# Shaping a minibinder along the strand edge of a Cytophagales nucleotidyltransferase

A phenylalanine on an exposed β-strand is the landmark of this site on a nucleotidyltransferase family protein from Cytophagales. The starting design, a 63-residue minibinder, lays a strand of its own beside that one and rests a helix against the aromatic ring. Every structure and effect described here comes from a predictive model, and nothing has been measured.

Target sequence: MHDHFLTFIRLLNEENVEYVVIGGYAVAKHGYPRYTGDLDIFVSGTRENAEKLLNVMFNFGFGPYDFDLNDFYGEERFVSIGDEPYKIELLTQTLGVTFADVYQNKEVVVSQDVAINFISYNDLIKNKTAVGRPKDLLDLEHLPPSDEQ

Starting binder: QELTAAERARLIYPRFARPRKYPLNRDENGDDETATLTVTYSDGTVEVLPNGAQRFRDLIASV

Predicted structure:
Amino acid sequence: MHDHFLTFIRLLNEENVEYVVIGGYAVAKHGYPRYTGDLDIFVSGTRENAEKLLNVMFNFGFGPYDFDLNDFYGEERFVSIGDEPYKIELLTQTLGVTFADVYQNKEVVVSQDVAINFISYNDLIKNKTAVGRPKDLLDLEHLPPSDEQ
Amino acid sequence: QELTAAERARLIYPRFARPRKYPLNRDENGDDETATLTVTYSDGTVEVLPNGAQRFRDLIASV
């Protein structure tokens, strides 16, 4: 994972933001390593979490007027910062899963002393199935079977 | 040279680029048919687009 992304995740942890990494990095974590140019983060849309995210964005280097509470508070919010290969995307809703379930089931991995919350294998399957585009179905085909052996 | 230090940093360090924002707006009834997507682009322009529910679904599907 690029150091730019680890820096952002470290700030999320320091502010006690509720988040889970989804998308291409989660596919790679679950056994299908493929190039991904962005970091996709599913976040809680609670007011408390939105306030913490404002602090994260300020500490990451944004100005005090670049974001407001409504950018992260509630459902159906999507924010994108930067461009590939440094793009970070934050969303308060995705398909096929709820934040509460994904967060409860999260899998924690430590990389370079940074704890990272990843979507679980089963929730990743639900998410990709609900999205259902050819590339998502291809990801499902390449993912190894559930690690229940 | 007209750029501030912060503006220069945004050109060099992509994490400082102006954020793009895509909130979905729904009326009191939550109807998809009237939902709009507000888009804030990296140059600061703002648009309000119809068919917002499908546009938002496409956006979150792209991650």
């Amino acid at each position: 994972m690029h150091d730019h992304f680890l820096t952002f995740i470290r700030l999320l942890n320091e502010e006690n933001v509720e988040y889970v990494v989804i998308g291409g990095y989660a596919v790679a974590k679950h056994g299908y390593p493929r190039y991904t140019g962005d970091l996709d983060i599913f976040v809680s849309g609670t007011r408390e979490n939105a306030e913490k995210l404002l602090n994260v964005m300020f500490n990451f280097g944004f100005g005090p007027y670049d974001f407001d509470l409504n950018d992260f508070y509630g459902e159906e919010r999507f924010v994108s910062i930067g461009d590939e290969p440094y793009k970070i995307e934050l969303l308060t809703q995705t398909l096929g899963v709820t934040f509460a379930d994904v967060y409860q089931n999260k899998e924690v991995v430590v990389s370079q002393d940074v704890a990272i919350n990843f979507i679980s294998y089963n929730d990743l399957i639900k998410n990709k199935t609900a999205v259902g585009r050819p590339k998502d179905l291809l990801d499902l085909e390449h993912l190894p079977p559930s690690d229940e052996q | 040279q007209e750029l501030t230090a912060a503006e220069r940093a945004r050109l060099i360090y992509p994490r400082f680029a102006r954020p793009r924002k895509y909130p979905l707006n729904r009326d009191e009834n939550g109807d998809d048919e009237t939902a709009t997507l507000t888009v804030t682009y990296s140059d600061g322009t703002v648009e309000v687009l119809p068919n917002g529910a499908q546009r938002f679904r496409d956006l979150i599907a792209s991650v």

The landmark is the target's Phe78. The binder's strand pairs with the target's backbone at Glu76, Phe78 and Ser80, its second helix covers Phe78, Leu91 and Leu95, and its first helix lies toward the target's His4. Every replacement is made in the binder, and each variant is compared with the running best, initially the starting design.

## The paired strand and its flanking helices

Replacing leucine 24 with glutamine is predicted to diminish binding sharply. The binder's Leu24 packs against the target's Glu76 and makes backbone hydrogen bonds to Glu76 and Arg77, whereas the variant cannot be placed on the target with confidence. Glutamine offers the same backbone groups, so the likely loss is leucine's nonpolar packing at this end of the strand.

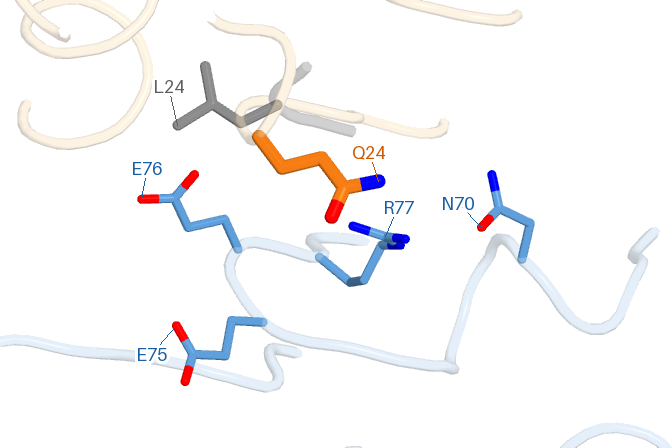
Leucine 24 to glutamine near the target's Glu76 and Arg77, with the old side chain gray, the new one orange and target residues blue. Here and below, any dashes link polar atoms that lie close in one sampled model; the text goes by what most predictions agree on, which may be fewer bonds.

Arginine 15 to leucine, together with proline 23 to glutamine, is favored by the calculation and becomes the running best. In the first helix, Leu15 gives up arginine's contact with the target's His4, which the binder's Tyr13 now touches. On the strand, Gln23 packs against the target's Arg77 as proline did and adds a hydrogen bond to Asn70. Removing a proline may also relax the strand, but the gain cannot be assigned to either replacement.

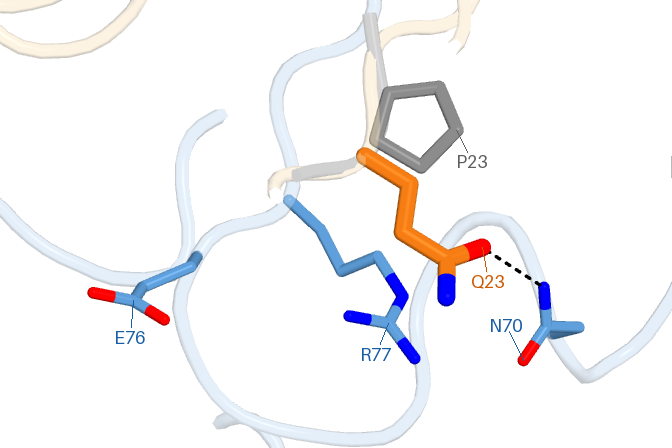
Proline 23 to glutamine, with the target's Asn70, Glu76 and Arg77.

The calculation disfavors alanine 17 to histidine combined with isoleucine 60 to leucine. His17, in a binder loop, settles against the target's Phe62, which alanine only grazed. In the second helix, Leu60 keeps the target's Thr94 and Leu95 and reaches Gln93, but leaves Phe78 and Leu91. Leucine branches farther from the backbone and may fit this hydrophobic patch less well, though the histidine could also contribute.

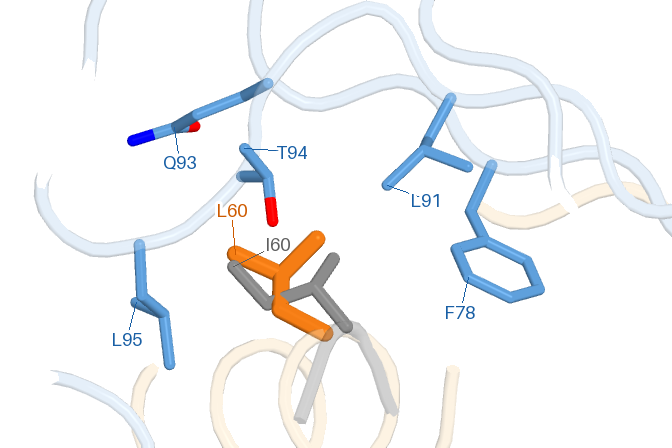
Isoleucine 60 to leucine among the target's Phe78, Leu91, Gln93, Thr94 and Leu95.

Aspartate 58 to glutamate leaves predicted binding essentially unchanged. The binder's Asp58, on the second helix, has no persistent partner in this design, and the longer acid only brushes the target's Arg133. The running best keeps aspartate.

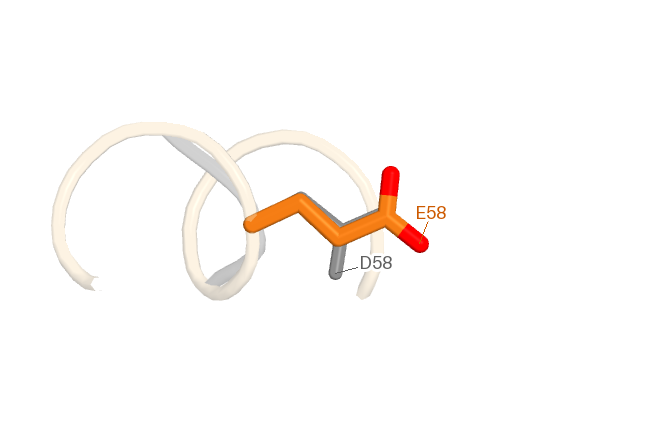
Aspartate 58 to glutamate, with no target residue near enough to be drawn.

Asparagine 25 to aspartate is likewise neutral in the calculation and is not retained. Neither side chain at this binder strand position holds a contact with the target, so the added charge apparently has little to act on.

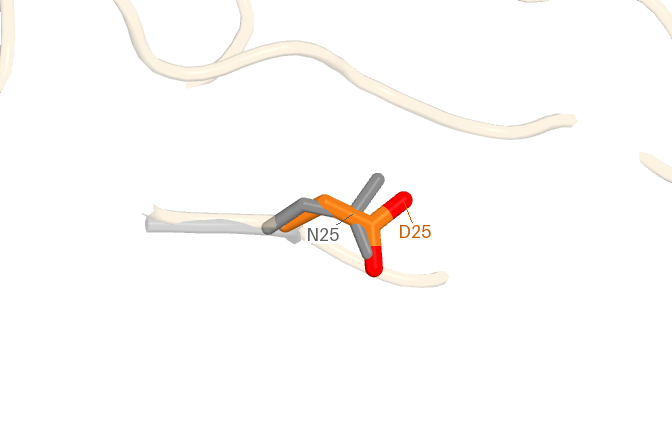
Asparagine 25 to aspartate, with no target residue within drawing range.

Pairing tyrosine 22 to leucine with alanine 61 to methionine is strongly disfavored. On the strand, Leu22 preserves both the backbone bond and the packing with the target's Phe78. On the second helix, Met61 keeps alanine's contacts with the target's Arg133 and adds Leu95 and Val131, while the binder's Arg10 slips off the target's Phe60. These contacts do not explain so large a drop. A tyrosine ring may cover Phe78 better than leucine does, but the methionine cannot be ruled out.

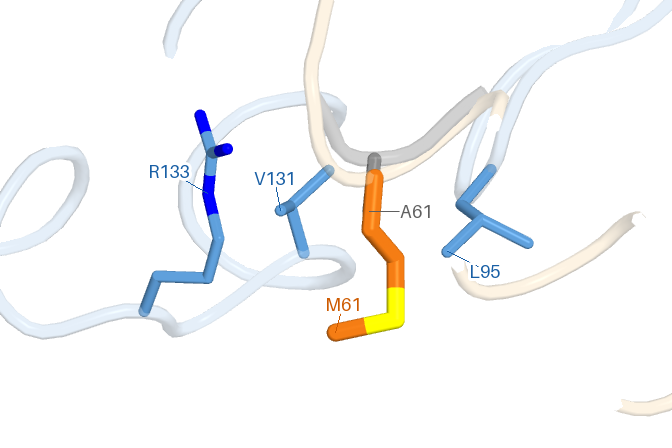
Alanine 61 to methionine beside the target's Leu95, Val131 and Arg133.

## The first helix and the surface around the target's Phe60

Tyrosine 13 to histidine with alanine 17 to isoleucine is predicted to diminish binding. The binder's Tyr13 packs on the target's His4, Phe60 and Gly82 and hydrogen-bonds to the backbone of Ile81, Gly82 and Tyr86. The shorter histidine retains only Phe60, and Ile17 finds no lasting partner. Reduced reach at position 13 is a plausible cause, although the two replacements are not separated.

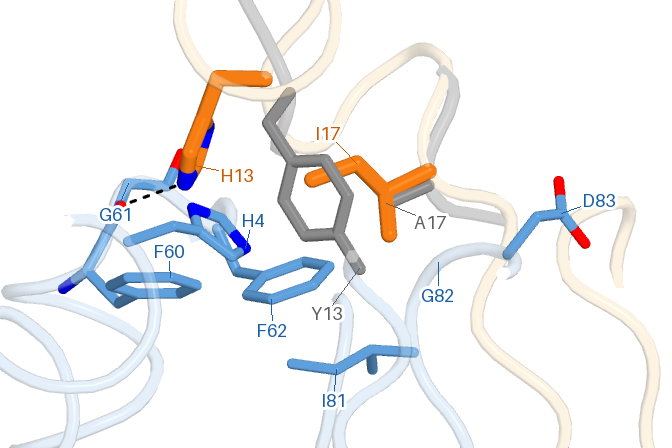
Tyrosine 13 to histidine and alanine 17 to isoleucine, near the target's His4, Phe60, Phe62, Ile81 and Gly82.

Also disfavored is tyrosine 13 to asparagine with alanine 61 to leucine. The small, polar Asn13 loses all of tyrosine's contacts, and the binder's Arg10 and Pro14 let go of the target's Phe60 and Gly61, respectively. Leu61 keeps the target's Arg133 and adds Val131. As with methionine, extra contact at binder position 61 comes in a variant that fares worse overall.

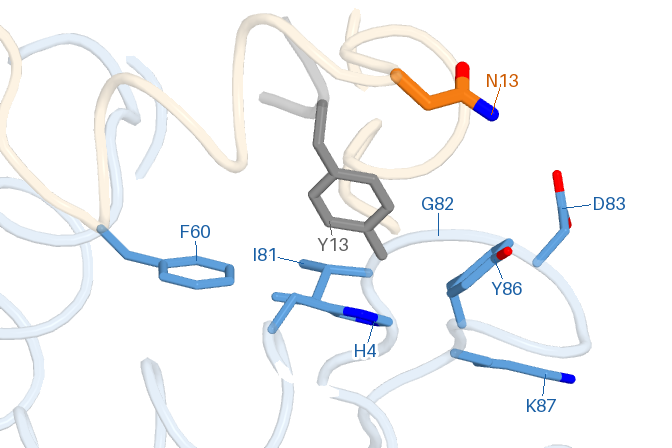
Tyrosine 13 to asparagine, with the target's His4, Phe60, Ile81, Gly82 and Tyr86.

With tyrosine 13 to leucine and proline 14 to leucine, predicted binding holds about level, and the running best stands. Leu13 makes none of tyrosine's hydrogen bonds but packs on the target's Phe60 and Tyr86. Leu14 adds the target's Phe60 to proline's contacts with Gly61 and Phe62, and the binder's Arg10 gains a hydrogen bond to the Phe60 backbone. Nonpolar coverage can apparently stand in for the tyrosine's bonds, at least in this combination.

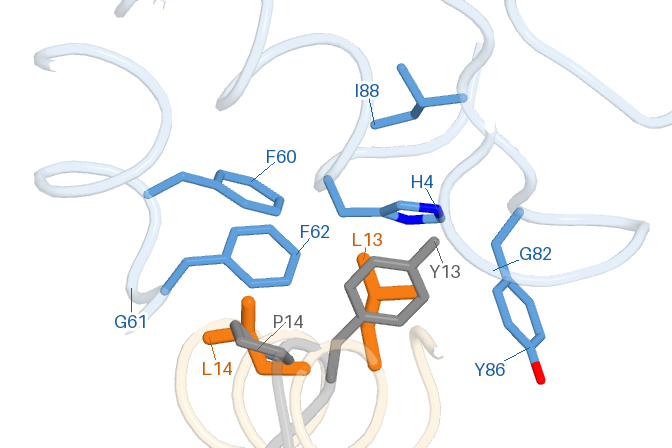
Tyrosine 13 to leucine and proline 14 to leucine, beside the target's Phe60, Gly61, Phe62 and Tyr86.

## The first helix and the far end of the strand

A variant carrying tyrosine 13 to histidine and leucine 24 to phenylalanine is predicted to diminish binding greatly. His13 has no stable contact this time, and the binder's Arg10 and Pro14 also lose packing against the target. Phe24 preserves leucine's backbone bond and packing with the target's Glu76, so the visible losses all lie in the first helix.

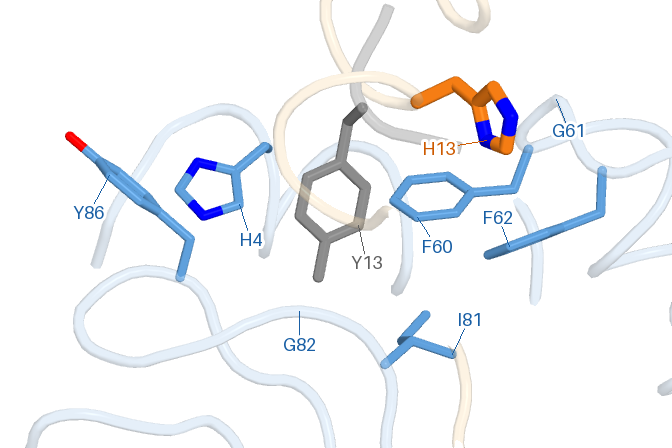
Tyrosine 13 to histidine, with the target's His4, Phe60, Gly61, Phe62 and Tyr86.

Tyrosine 13 to histidine with leucine 24 to isoleucine is disfavored too, though less severely. His13 again loses its hold, while the binder's Ile12 picks up the target's His4 and Phe60. Ile24 packs on the target's Glu76 without the backbone bond. Because this variant and the previous one differ only at position 24, isoleucine appears better tolerated there than phenylalanine. The Glu76 contacts do not explain that order, but a side chain close to leucine in size may fit more easily.

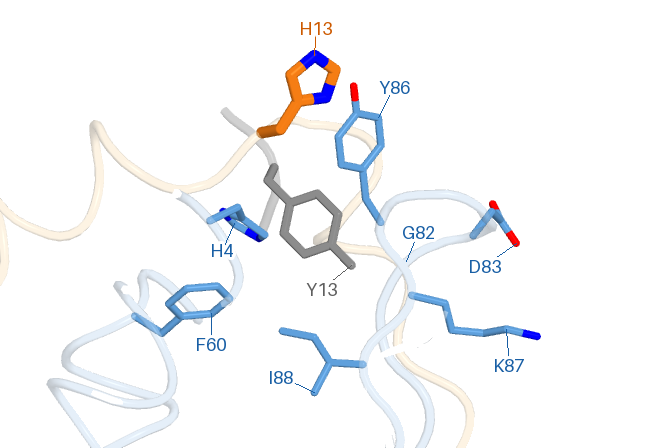
Tyrosine 13 to histidine, shown against the target's His4, Phe60, Gly82 and Tyr86.

## Where the first helix turns into the strand

Proline 19 to phenylalanine is predicted to boost binding substantially, and this variant becomes the running best. At the start of the binder's strand, proline touches the target's Phe62 and Phe67. Phenylalanine keeps both and extends to Asp66 and Ile81, probably filling a largely hydrophobic hollow that proline only partly covers. The first helix also resettles: the binder's Ala5 meets the target's Arg10 and Leu11, and its Ala9 meets the target's Phe60, while its Arg10 and Tyr13 give up some packing.

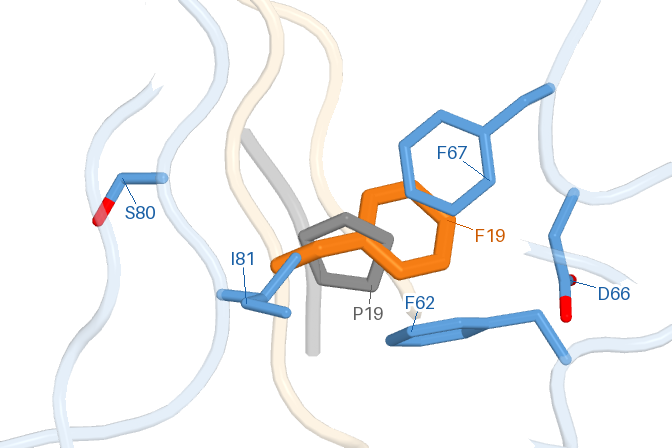
Proline 19 to phenylalanine among the target's Phe62, Asp66, Phe67, Ser80 and Ile81.

Phenylalanine 16 to tyrosine plus arginine 20 to lysine makes little difference to the calculation and is not carried forward. In the running best, the binder's Phe16 sits among the target's His4, Phe5, Phe60, Ile81, Gly82, Tyr86 and Ile88. Tyrosine keeps all but Phe5 and adds hydrogen bonds to His4 and the Tyr86 backbone. Lys20 maintains strand pairing with the target's Ser80 but loses the salt bridge to Asp83. Both replacements may be mild, or their effects may cancel.

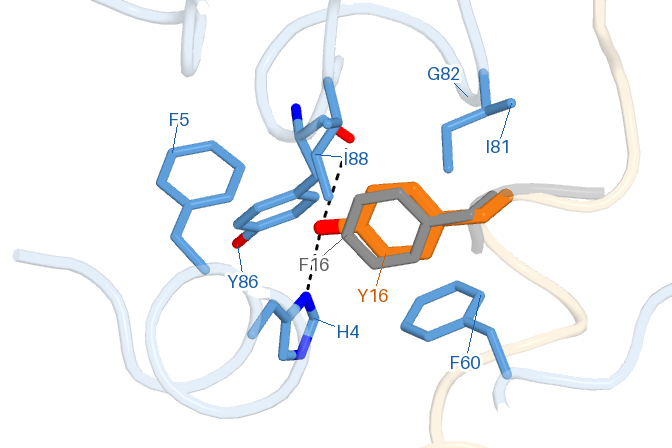
Phenylalanine 16 to tyrosine, surrounded by the target's His4, Phe5, Phe60, Ile81, Tyr86 and Ile88.

The calculation heavily disfavors phenylalanine 16 to serine. Serine holds none of the ring's contacts, including the backbone bond to the target's Gly82, and the binder's Ala5 and Ile12 lose packing as well. Since this replacement stands alone and tyrosine was tolerated, a large ring here appears to anchor the first helix.

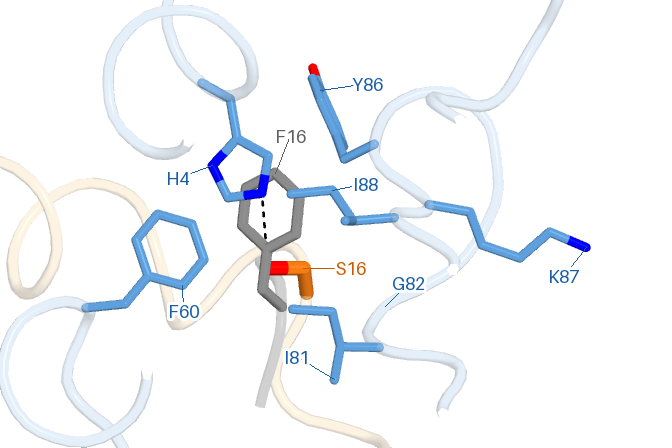
Phenylalanine 16 to serine, with the target's His4, Phe60, Ile81, Tyr86 and Ile88.

Alanine 9 to isoleucine together with arginine 18 to threonine is predicted to diminish binding. Ile9 still touches the target's Phe60, but the binder's Ala5 separates from the target's Arg10 and Leu11. In the loop, Thr18 keeps the backbone bond to the target's Gly82, yet the salt bridges from binder positions 18 and 20 to the target's Asp83 both disappear. Lost charge pairing, crowding by the isoleucine, or both could be responsible.

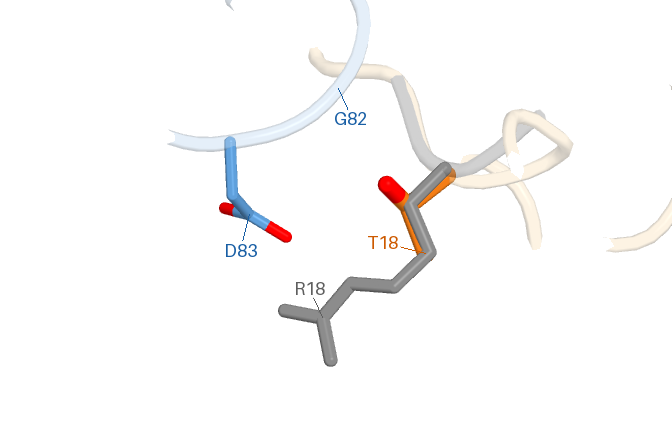
Arginine 18 to threonine beside the target's Gly82 and Asp83.

## The two helices, the tail and the strand between them

A steep fall in predicted binding follows arginine 10 to glutamate with valine 63 to glutamine. The binder's Arg10 only skims the target here, and glutamate makes no stable contact, while the binder's Ala5 and Ala9 lose theirs. At the tail, Val63 packs on the target's Ile22, Asp40, Phe78 and Leu91. Glutamine gains a hydrogen bond to the target's Glu89 but abandons Ile22 and Leu91. A polar amide probably suits this mostly nonpolar recess poorly, though the charge reversal may share the blame.

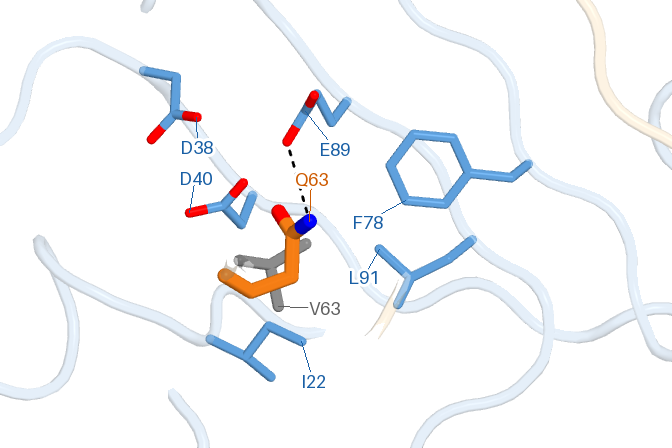
Valine 63 to glutamine among the target's Ile22, Asp40, Phe78, Glu89 and Leu91.

Leucine 15 to proline is disfavored by the calculation. Both residues pack on the target's Tyr86, but with proline the binder's Ile12 gains contacts with the target's Gly61 and Phe62, while its Ala5 and Ala9 lose their partners. Proline lacks a backbone amide hydrogen and restricts the chain, so it likely alters how the first helix lies.

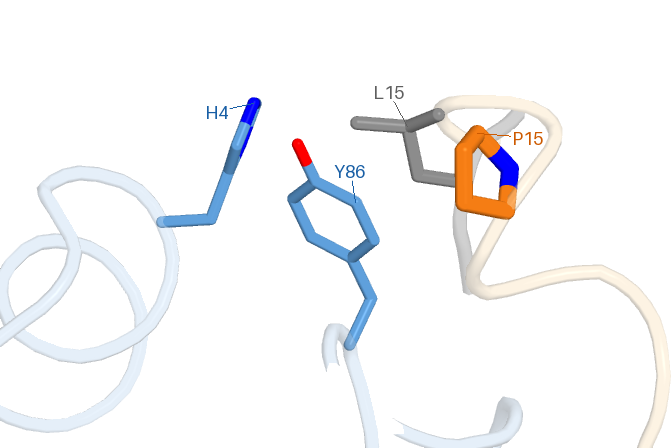
Leucine 15 to proline near the target's His4 and Tyr86.

Combining alanine 9 to valine with isoleucine 60 to alanine is predicted to diminish binding markedly. Val9 retains the target's Phe60, though the binder's Ala5 and Ile12 lose some packing. Ala60 makes only glancing contact with the patch around the target's Phe78 and Leu91 that isoleucine covered. An underfilled patch would agree with the earlier leucine variant, but neither variant isolates position 60.

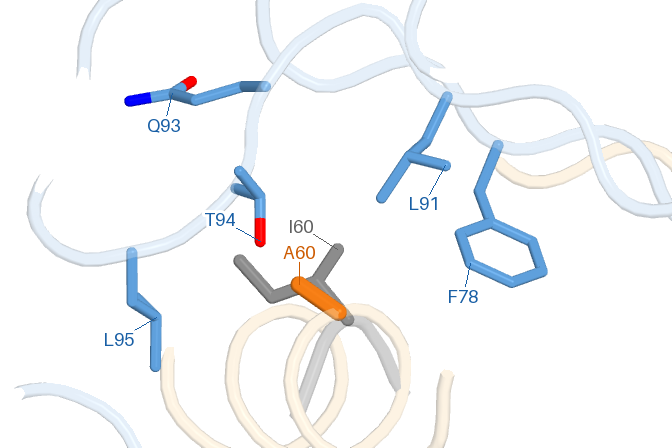
Isoleucine 60 to alanine, facing the target's Phe78, Leu91, Gln93 and Thr94.

Glutamine 23 to alanine neither boosts nor diminishes predicted binding appreciably, so glutamine stays. Alanine still packs on the target's Arg77 but cannot hydrogen-bond to Asn70. That bond therefore seems dispensable in this design, and the earlier gain may have owed more to removing Pro23 or to introducing Leu15.

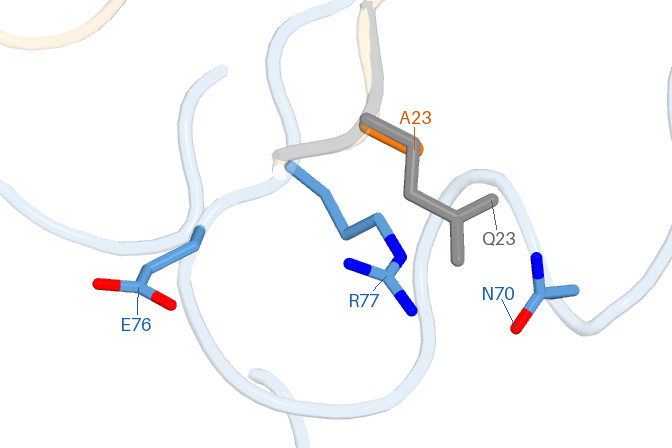
Glutamine 23 to alanine, with the target's Asn70, Glu76 and Arg77.

## The whole interface

The best design overall carries arginine 15 to leucine, proline 19 to phenylalanine and proline 23 to glutamine. The calculation favors it strongly over the starting design and models its interface with confidence.

Final binder: QELTAAERARLIYPLFARFRKYQLNRDENGDDETATLTVTYSDGTVEVLPNGAQRFRDLIASV

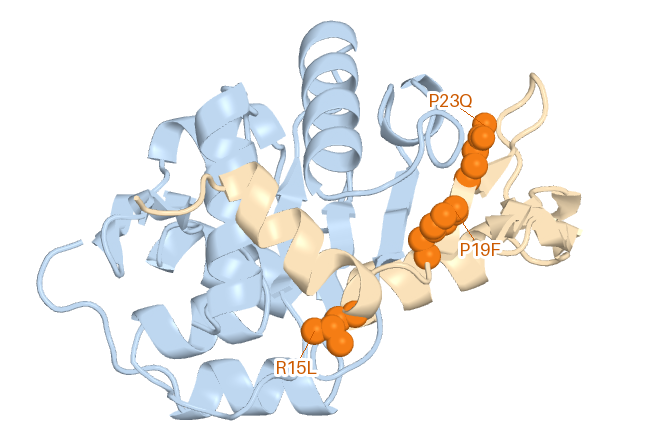
The final complex, with the target pale blue, the binder pale orange and the side chains that differ from the start as orange spheres.

The predictions favor a binder that pairs a strand with the target's Glu76, Phe78 and Ser80 and fills the hydrophobic surfaces at either end. The clearest preferences are a large aromatic ring at binder position 16, between the target's Phe60 and Tyr86, phenylalanine at 19 against the target's Phe62, Phe67 and Ile81, and leucine at 24 against the target's Glu76.

Paired replacements give weaker support for keeping the binder's Tyr22, Ile60 and Val63 around the target's Phe78, its Arg18 near the target's Asp83, a tyrosine or other sizable hydrophobic residue at 13, and alanines at 9 and 61. Binder positions 23, 25 and 58 tolerate the alanine, aspartate and glutamate tried there, respectively. The calculation argues against proline at 15 and against polar side chains in place of the hydrophobic anchors, even where one offers a new hydrogen bond.